Biochemist: What is the starting design, and how does it sit?

The target, an ArsR-family transcriptional regulator from Sphingomonas guangdongensis: MVKAAFLSLDRRPTCRYRGTMEVSRAARLFAALGQETRLAAVRALAAADADGLASGRLAALLKVPANTLSAHLGILVGAGLVSSERRGTSIVYRAVPDVRALVSEALFGE

The starting antibody Fv: VH: EVQLQQSGAELVKPGASVKLSCTASGFTFTKTYMHWVKQRPEQGLEWIGRINPKSGSTRYDPKFQGKATITADTSSNSAYLQVSSLTSEDTAVYYCAREVSPLRRLAYWGQGTSVTVSS VL: DIQMTQTTSSLSASLGDRVTISCRASQDIYQFVNWYQQKPDGTVKLLIYYAEILESGVPSRFSGSGSGTDYSLTISNLEQEDVATYFCQQSFSDLWTFGGGTKLEIK

Computed backbone of the complex, before any changes:
């Protein structure tokens, strides 16, 4: 029994398909969330839902300088937690629609 | 297996429009962003924009705003790129690509569609 | 708008060599850099993402590194199949940009 488990682990390239997120990707995702401003930004954007928030409005809401928020938004965008869209002449940020499922997959490997 | 099959080569006249297609298989079309990338002859890759196929929401490089239109049809698992008011500068190979997240990247690419704008 | 600069447009090397391709961003992009290979037939594939993570199925002789504004792709033990053009791309901004490409040839 134990020997078969060892052989499976030793010989098997990790089977990471169908919703299994590799630990290294999950760690990077949680590092993106693991900062107070970025976590607060994701919470605020999730609450704004389909309406989203312009970066200036978000900076005011979070009480942080706009240039500080800009770097944080880039990290969140690059990680895939937040997206932006053009509405008329404005750029609006939103939490990605599946943010809850994404975090759950990262944490539990589902 | 994940596949992105692009429509065939186009020869078109200046001033016209062209609509290119990219049909996806082997993944859930609505859970991923689809991207379009331009490559002029002997030049590098230029990002045109992306679409969320579920919502229809798009983002474009400002250079292509008003020039390119990206759409998607979830019933056919297809993304489309329309390029309008064609000039010789639009002669290029156009790639579609599928984004994978987290850590956003273009993991899957179509074979490319050649568009030649000739009078 | 974030510019990605690959100052070396072409590079010639011998089989078995170690080759390093550089990419510089116009601002800090926090390792949100991807590397792509385009073969002479036009086929494009992802090699490296998040500056250093190897894409599944890519040979381990490919590696990436960098931080801040300076990033690089290294190919060790160069093989004939590595004849291609290599592009860096930033995903930090939601307006993605590619470097100009570095064409690798075997002499």
């Amino acid at each position: 029994m134990v020997k078969a488990a060892f052989l499976s682990l030793d010989r098997r390239p990790t089977c990471r398909y169908r919703g299994t997120m590799e630990v290294s990707r999950a760690a990077r995702l949680f590092a993106a969330l693991g900062q107070e401003t970025r976590l607060a930004a994701v919470r605020a954007l999730a609450a704004a839902d389909a309406d989203g928030l312009a970066s200036g409005r978000l900076a005011a809401l979070l009480k942080v300088p706009a240039n500080t928020l800009s770097a944080h938004l880039g990290i969140l965008v690059g990680a895939g937690l937040v997206s932006s869209e053009r509405r008329g002449t404005s750029i609006v940020y939103r939490a990605v629609p599946d943010v809850r499922a994404l975090v759950s997959e990262a944490l539990f490997g589902e | 297996e994940v596949q992105l099959q692009q429509s065939g080569a186009e020869l078109v006249k200046p001033g016209a429009s062209v609509k290119l297609s990219c049909t996806a298989s082997g993944f859930t079309f609505t859970k991923t962003y689809m991207h379009w990338v331009k490559q002029r002859p002997e030049q590098g890759l230029e990002w045109i924009g992306r679409i969320n196929p579920k919502s229809g929401s798009t983002r474009y490089d400002p250079k292509f705003q008003g020039k390119a239109t990206i759409t998607a049809d979830t019933s056919s698992n297809s993304a489309y790129l329309q390029v309008s008011s064609l000039t010789s500068e639009d002669t290029a190979v156009y790639y579609c690509a599928r984004e994978v997240s987290p850590l956003r990247r273009l993991a899957y690419w179509g074979q490319g569609t050649s568009v030649t704008v000739s009078s | 708008d974030i510019q990605m600069t690959q100052t070396t447009s072409s590079l010639s090397a011998s089989l078995g060599d170690r080759v390093t391709i550089s990419c510089r961003a116009s601002q800090d992009i926090y390792q949100f850099v991807n590397w792509y290979q385009q073969k002479p037939d036009g086929t494009v594939k992802l090699l490296i993402y998040y500056a250093e993570i190897l894409e599944s199925g890519v040979p381990s002789r490919f590696s990436g590194s960098g931080s801040g504004t300076d990033y690089s792709l290294t190919i060790s033990n160069l093989e004939q199949e590595d004849v291609a053009t290599y592009f860096c791309q930033q995903s930090f901004s939601d307006l993605w940009t590619f470097g100009g490409g570095t064409k690798l040839e075997i002499k």

Structural biologist: Every structure and binding effect here is computed rather than measured. Numbering is sequential along each chain; binder residues carry VH or VL, and the rest are the target's.

VH Leu103 and VH Arg104, in CDR-H3, form backbone-to-backbone hydrogen bonds with Ala79 and Gly78. VL aromatics gather around helical Ile75, CDR-L2 faces Arg28, and CDR-H2 meets the strand bearing Ser84.

Biochemist: Is VL Y30R deleterious to binding?

Structural biologist: Yes, severely, the prediction says. VL Tyr30, in CDR-L1, rests against Ile75, and the mutant cannot be placed reliably. A charged side chain probably suits that nonpolar patch poorly.

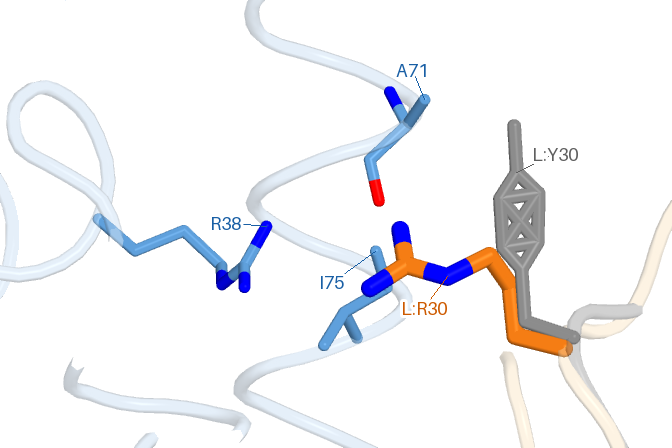
VL Y30R overlaid on the earlier pose near Arg38, Ala71 and Ile75, with the old side chain gray, the new orange and target residues blue. Here and below, any dashes link polar atoms that lie close in one sampled model; the text counts only contacts that most of the models share.

Biochemist: Tighter or looser after VH Y33S with VL S56T?

Structural biologist: Predicted much looser, with no dependable pose. VH Tyr33, in CDR-H1, hydrogen-bonds to Ser83, while VL Ser56 has no steady contact. I suspect the lost tyrosine, though neither edit is isolated.

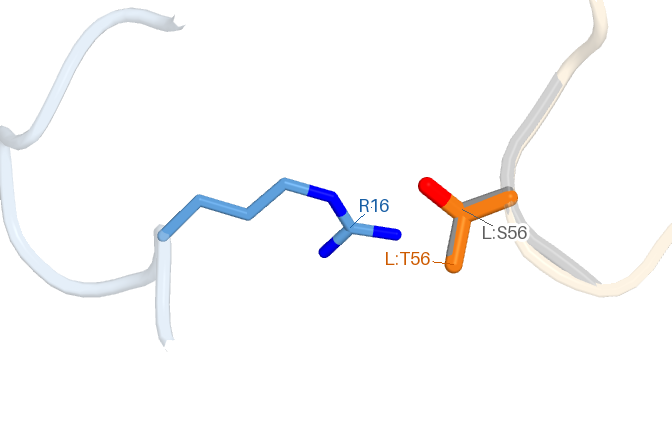
VL S56T overlaid on the earlier pose near target Arg16.

Biochemist: Would VH R50L with VL Y50R hurt the grip?

Structural biologist: Yes, modelled binding weakens greatly, and placement becomes uncertain. Leucine cannot reproduce VH Arg50's hydrogen bond to the Ser84 backbone. Replacing VL Tyr50, which lies against Arg28, may also bring positive charges together.

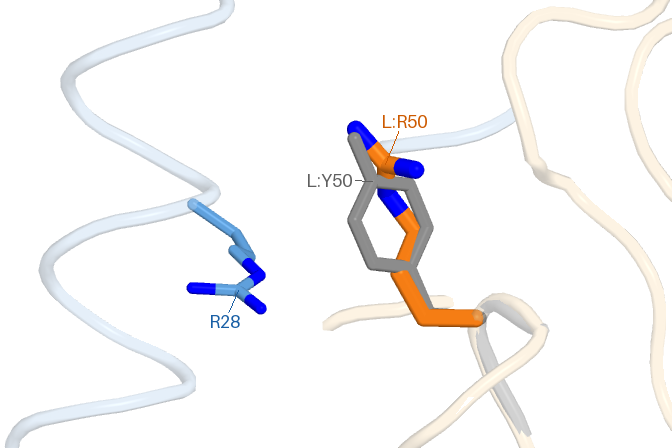
VL Y50R overlaid on the earlier pose near target Arg28.

Biochemist: How does VH R104H with VL Y49S look?

Structural biologist: Very poor; predicted binding deteriorates and no convincing pose emerges. VH Arg104 lies against Gly78 and Gly80, and framework VL Tyr49 against Arg25. Either shorter replacement could sacrifice packing.

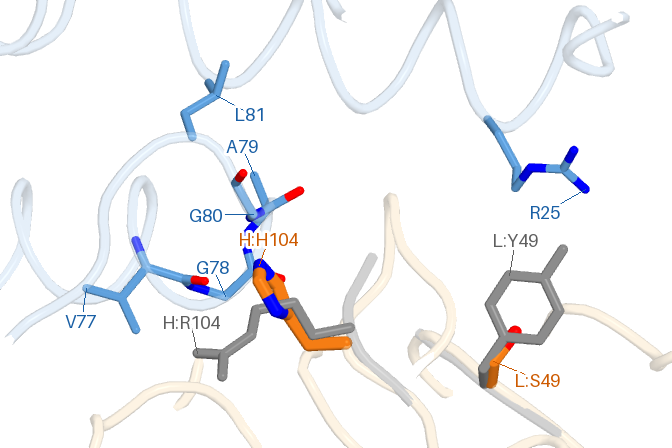
VH R104H and VL Y49S overlaid on the earlier pose near target Arg25, Gly78 and Gly80.

Biochemist: Is VH T58Y with VH R59Q an upgrade or a downgrade?

Structural biologist: A large predicted downgrade, without a trustworthy pose. In CDR-H2, VH Thr58 only grazes Arg86, whereas VH Arg59 hydrogen-bonds to Ser84 and packs against it, Glu85 and Ile91. Losing the arginine seems the likelier cause.

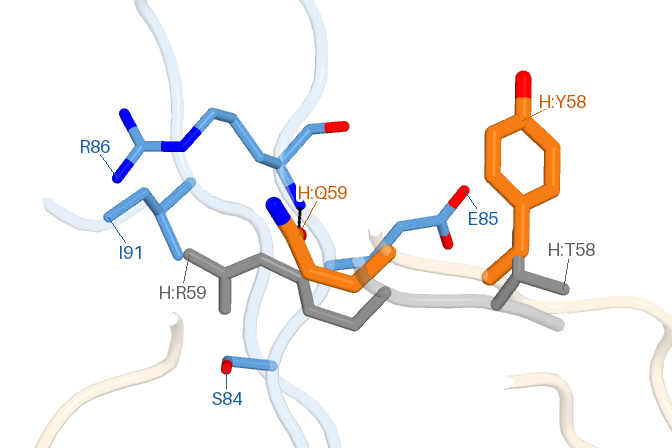
VH T58Y and VH R59Q near target Ser84, Glu85, Arg86 and Ile91.

Biochemist: Is VH S57T deleterious?

Structural biologist: No, it is computed to be neutral. This CDR-H2 serine skims Glu85; threonine packs against it without apparent benefit, so serine stays.

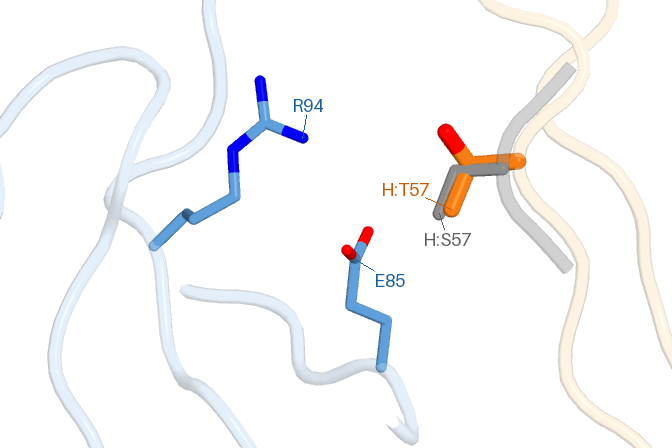
VH S57T near target Glu85 and Arg94.

Biochemist: Tighter or looser after VH T58I?

Structural biologist: Neither, really, in the model. The faint Arg86 contact disappears, while VH Pro102 gains packing on Leu29. The starting design remains the best design so far.

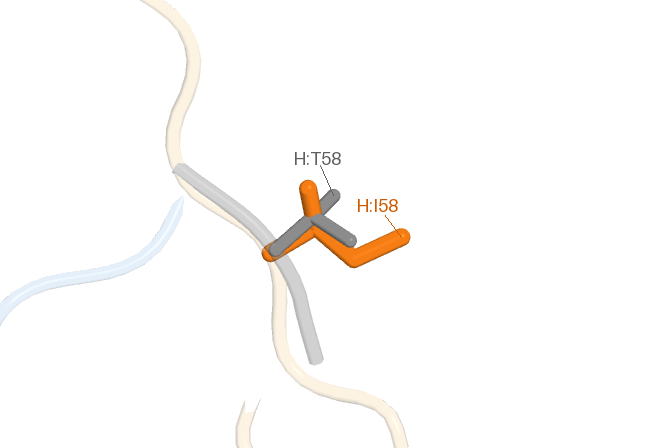
VH T58I, with no target residue close enough to draw.

Biochemist: Would VL Y49K hurt the grip?

Structural biologist: Yes, binding is expected to weaken sharply. The ring lying on Arg25 goes, and no reliable pose remains. Repulsion between lysine and that arginine is a plausible reason.

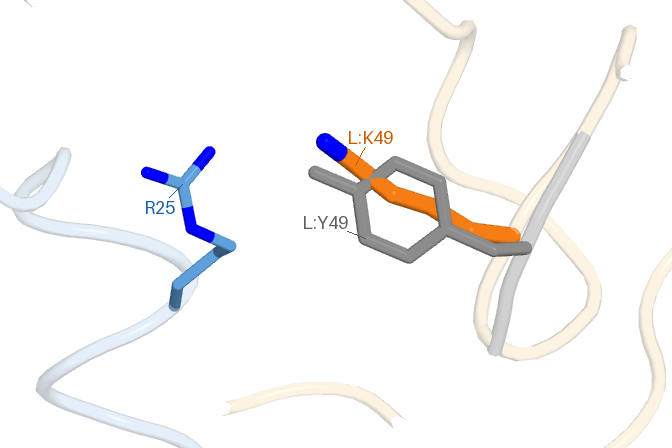
VL Y49K overlaid on the earlier pose near target Arg25.

Biochemist: How does VH S57Y with VL S91T look?

Structural biologist: Poor; computed binding deteriorates greatly. VH Tyr57 packs against Glu85 and Arg94, VL Thr91 brushes Val77 and Gly78 as the serine does, and VH Pro102 gains Leu29. These contacts don't explain the loss.

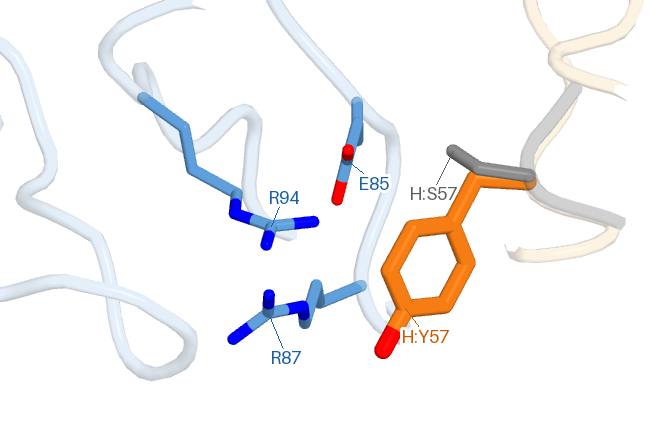
VH S57Y near target Glu85, Arg87 and Arg94.

Biochemist: Is VL Y49I with VL Y50Q an upgrade or a downgrade?

Structural biologist: A predicted upgrade, and both edits carry forward. VL Gln50 keeps the tyrosine's packing on Arg28 and adds hydrogen bonds to it through backbone and side chain. VL Ile49 only grazes Arg25, but VL Ile53 now packs there and VL Glu55 forms a salt bridge with it. Removing the rings may let polar partners reach both arginines, though neither edit can take sole credit.

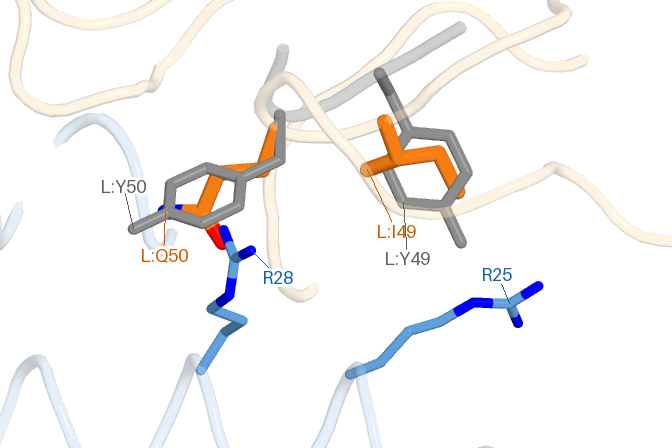
VL Y49I and VL Y50Q near target Arg25 and Arg28.

Biochemist: Is VL S56G deleterious?

Structural biologist: No, it is predicted to be neutral against the best design so far, and isn't kept. This CDR-L2 serine skims Arg25; glycine skims Met21 too. Packing of VH Pro102 on Met21 and VL Ile53 on Arg25 is lost without evident cost.

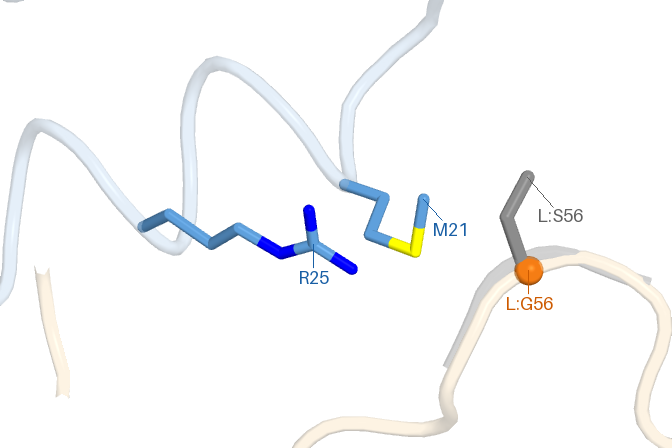
VL S56G near target Met21 and Arg25.

Biochemist: Tighter or looser after VL Y30L with VL L54Y?

Structural biologist: Much looser, as modelled. VL Leu30 still meets Ile75, and VL position 54 still hardly reaches Arg25. VL Phe92 loses Ala71, while VH Ser57 gains a hydrogen bond to Glu85. Disturbed aromatic packing might contribute, but the contacts hardly explain so large a drop.

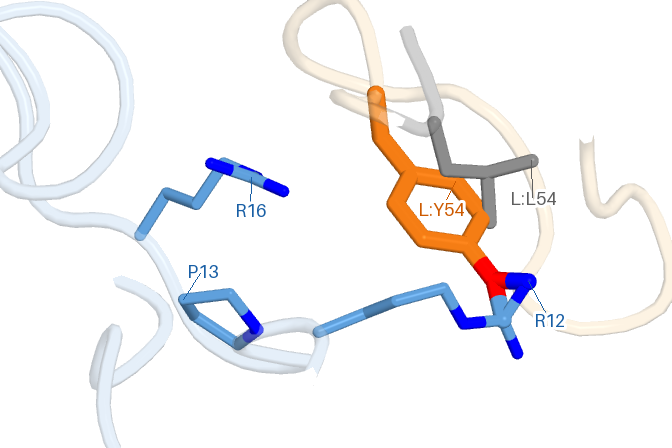
VL L54Y near target Arg12, Pro13 and Arg16.

Biochemist: Would VL S93G hurt the grip?

Structural biologist: No, predicted binding improves greatly, making this the best design so far. VL Ser93, in CDR-L3, has no stable contact, whereas glycine forms a backbone-to-backbone hydrogen bond with Gly74. VH Arg104 also gains a bond to the Val77 backbone, although VH Pro102 loses Met21 and VL Ile53 loses Arg28. Glycine's small size and flexibility probably let the loop settle against the helix.

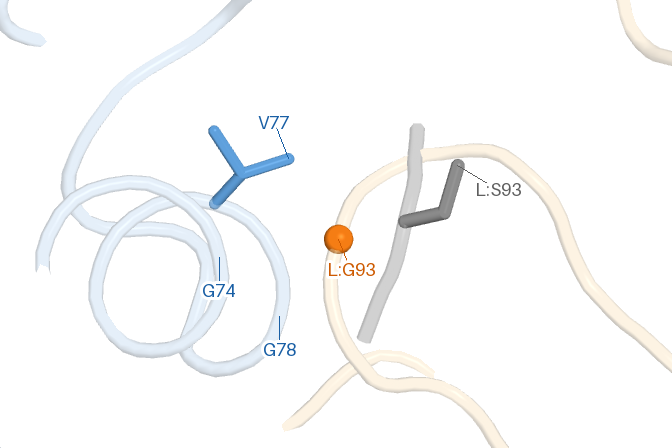
VL S93G near target Gly74, Val77 and Gly78.

Biochemist: How does VH R50D with VH N52T look?

Structural biologist: Very poor for predicted binding. VH Asp50 loses the arginine's bond to the Ser84 backbone; VH position 52 has no steady contact either way. Hydrogen bonds from VH Arg59 to Ser84, VH Arg104 to Val77 and VL Gly93 to Gly74 also vanish. A new salt bridge from VL Asp94 to Arg86 and restored VL Ile53 packing on Arg28 apparently cannot compensate.

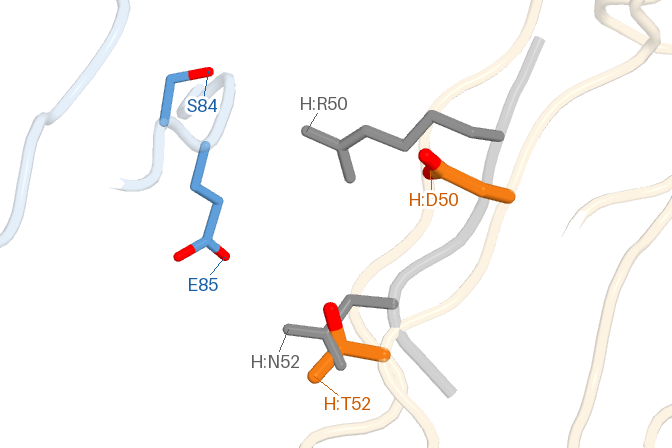
VH R50D and VH N52T near target Ser84 and Glu85.

Biochemist: Is VH L103Y with VL F32L an upgrade or a downgrade?

Structural biologist: A steep computed downgrade, leaving the pose unresolved. VH Leu103 fits against Arg25, Arg28 and Ala79, and VL Phe32 covers Ile75, Gly78 and Ala79. Tyrosine may crowd the first site, or leucine underfill the second.

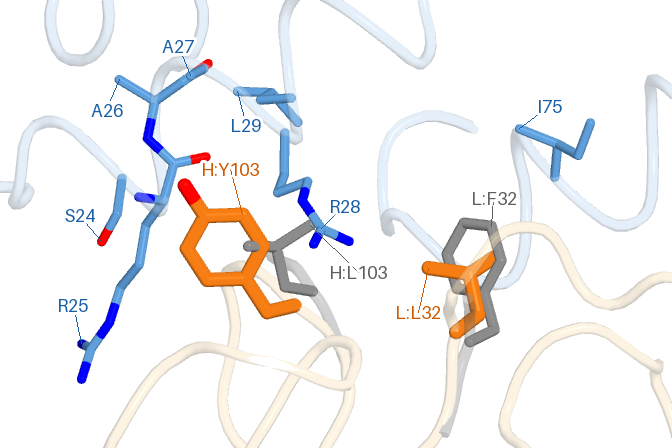
VH L103Y and VL F32L overlaid on the earlier pose near target Arg25, Arg28 and Ile75.

Biochemist: Is VH R104P deleterious?

Structural biologist: Yes, strongly so in the prediction, with no credible placement. VH Arg104 hydrogen-bonds to the backbones of Val77 and Gly78. Proline lacks both the backbone NH and the long donor side chain, so it probably breaks that arrangement.

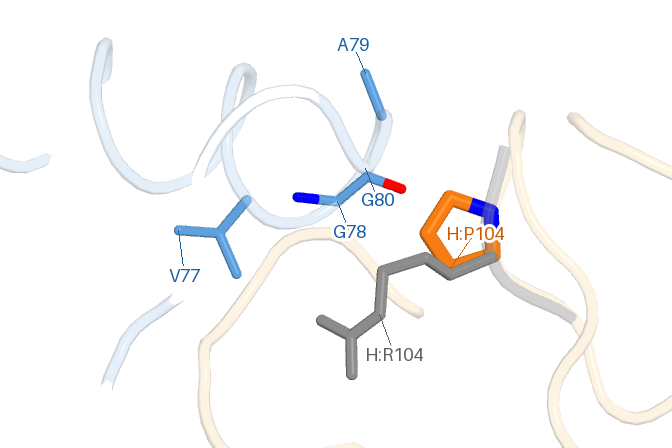
VH R104P overlaid on the earlier pose near target Val77, Gly78, Ala79 and Gly80.

Biochemist: Tighter or looser after VH L103Q?

Structural biologist: Far looser, by prediction. Glutamine adds hydrogen bonds to Arg25 but gives up leucine's packing on Arg28 and Ala79 and its backbone bond to Ala79. VH Arg104 loses its backbone bond to Gly78 as well. Leucine's nonpolar fit seems to hold the loop in register.

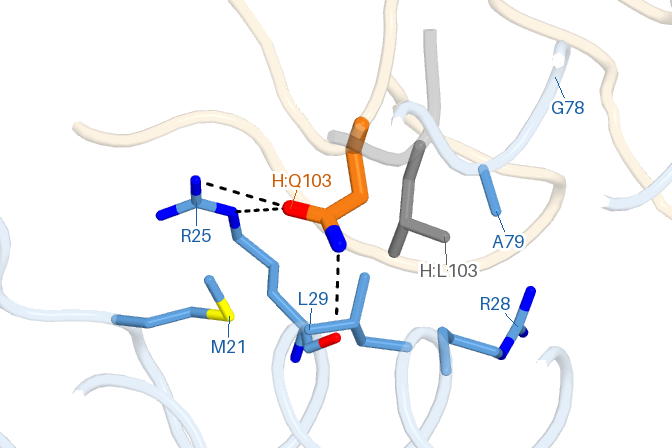
VH L103Q near target Arg25, Arg28, Gly78 and Ala79.

Biochemist: Which design comes out best overall?

Structural biologist: The mutant carrying VL Y49I, Y50Q and S93G, with a confidently modelled interface and far better predicted binding than the start.

Its sequence: VH: EVQLQQSGAELVKPGASVKLSCTASGFTFTKTYMHWVKQRPEQGLEWIGRINPKSGSTRYDPKFQGKATITADTSSNSAYLQVSSLTSEDTAVYYCAREVSPLRRLAYWGQGTSVTVSS VL: DIQMTQTTSSLSASLGDRVTISCRASQDIYQFVNWYQQKPDGTVKLLIIQAEILESGVPSRFSGSGSGTDYSLTISNLEQEDVATYFCQQSFGDLWTFGGGTKLEIK

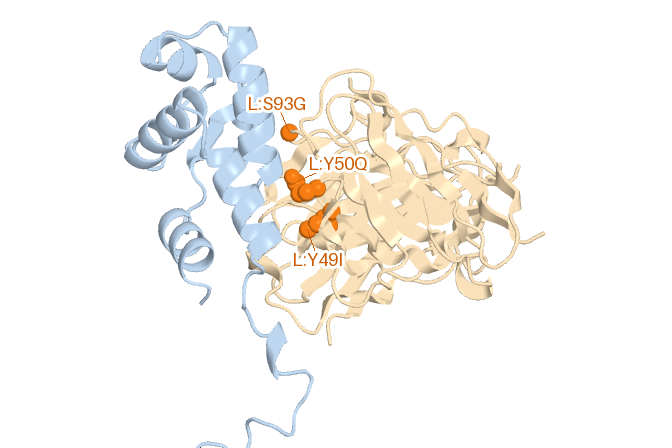
The final complex, target pale blue and binder pale orange, with side chains that differ from the start as orange spheres.

Biochemist: What does this target want from a binder?

Structural biologist: The predictions favor close backbone pairing along Gly74 to Ala79, using glycine at VL 93, leucine at VH 103 and arginine at VH 104, with aromatics at VL 30, 32 and 92 around Ile75. Near Arg25 and Arg28, they favor VL Ile49 and VL Gln50 together, supported by salt bridges from VL Glu52 and VL Glu55. At Ser84, they favor keeping the long hydrogen-bond donors VH Arg50 and VH Arg59, though that evidence comes from paired edits.

They argue against positive charge at VL 30 or 49, glutamine at VH 103 and proline at VH 104. Above all, they discourage trading the backbone hydrogen bonds for extra side-chain contacts.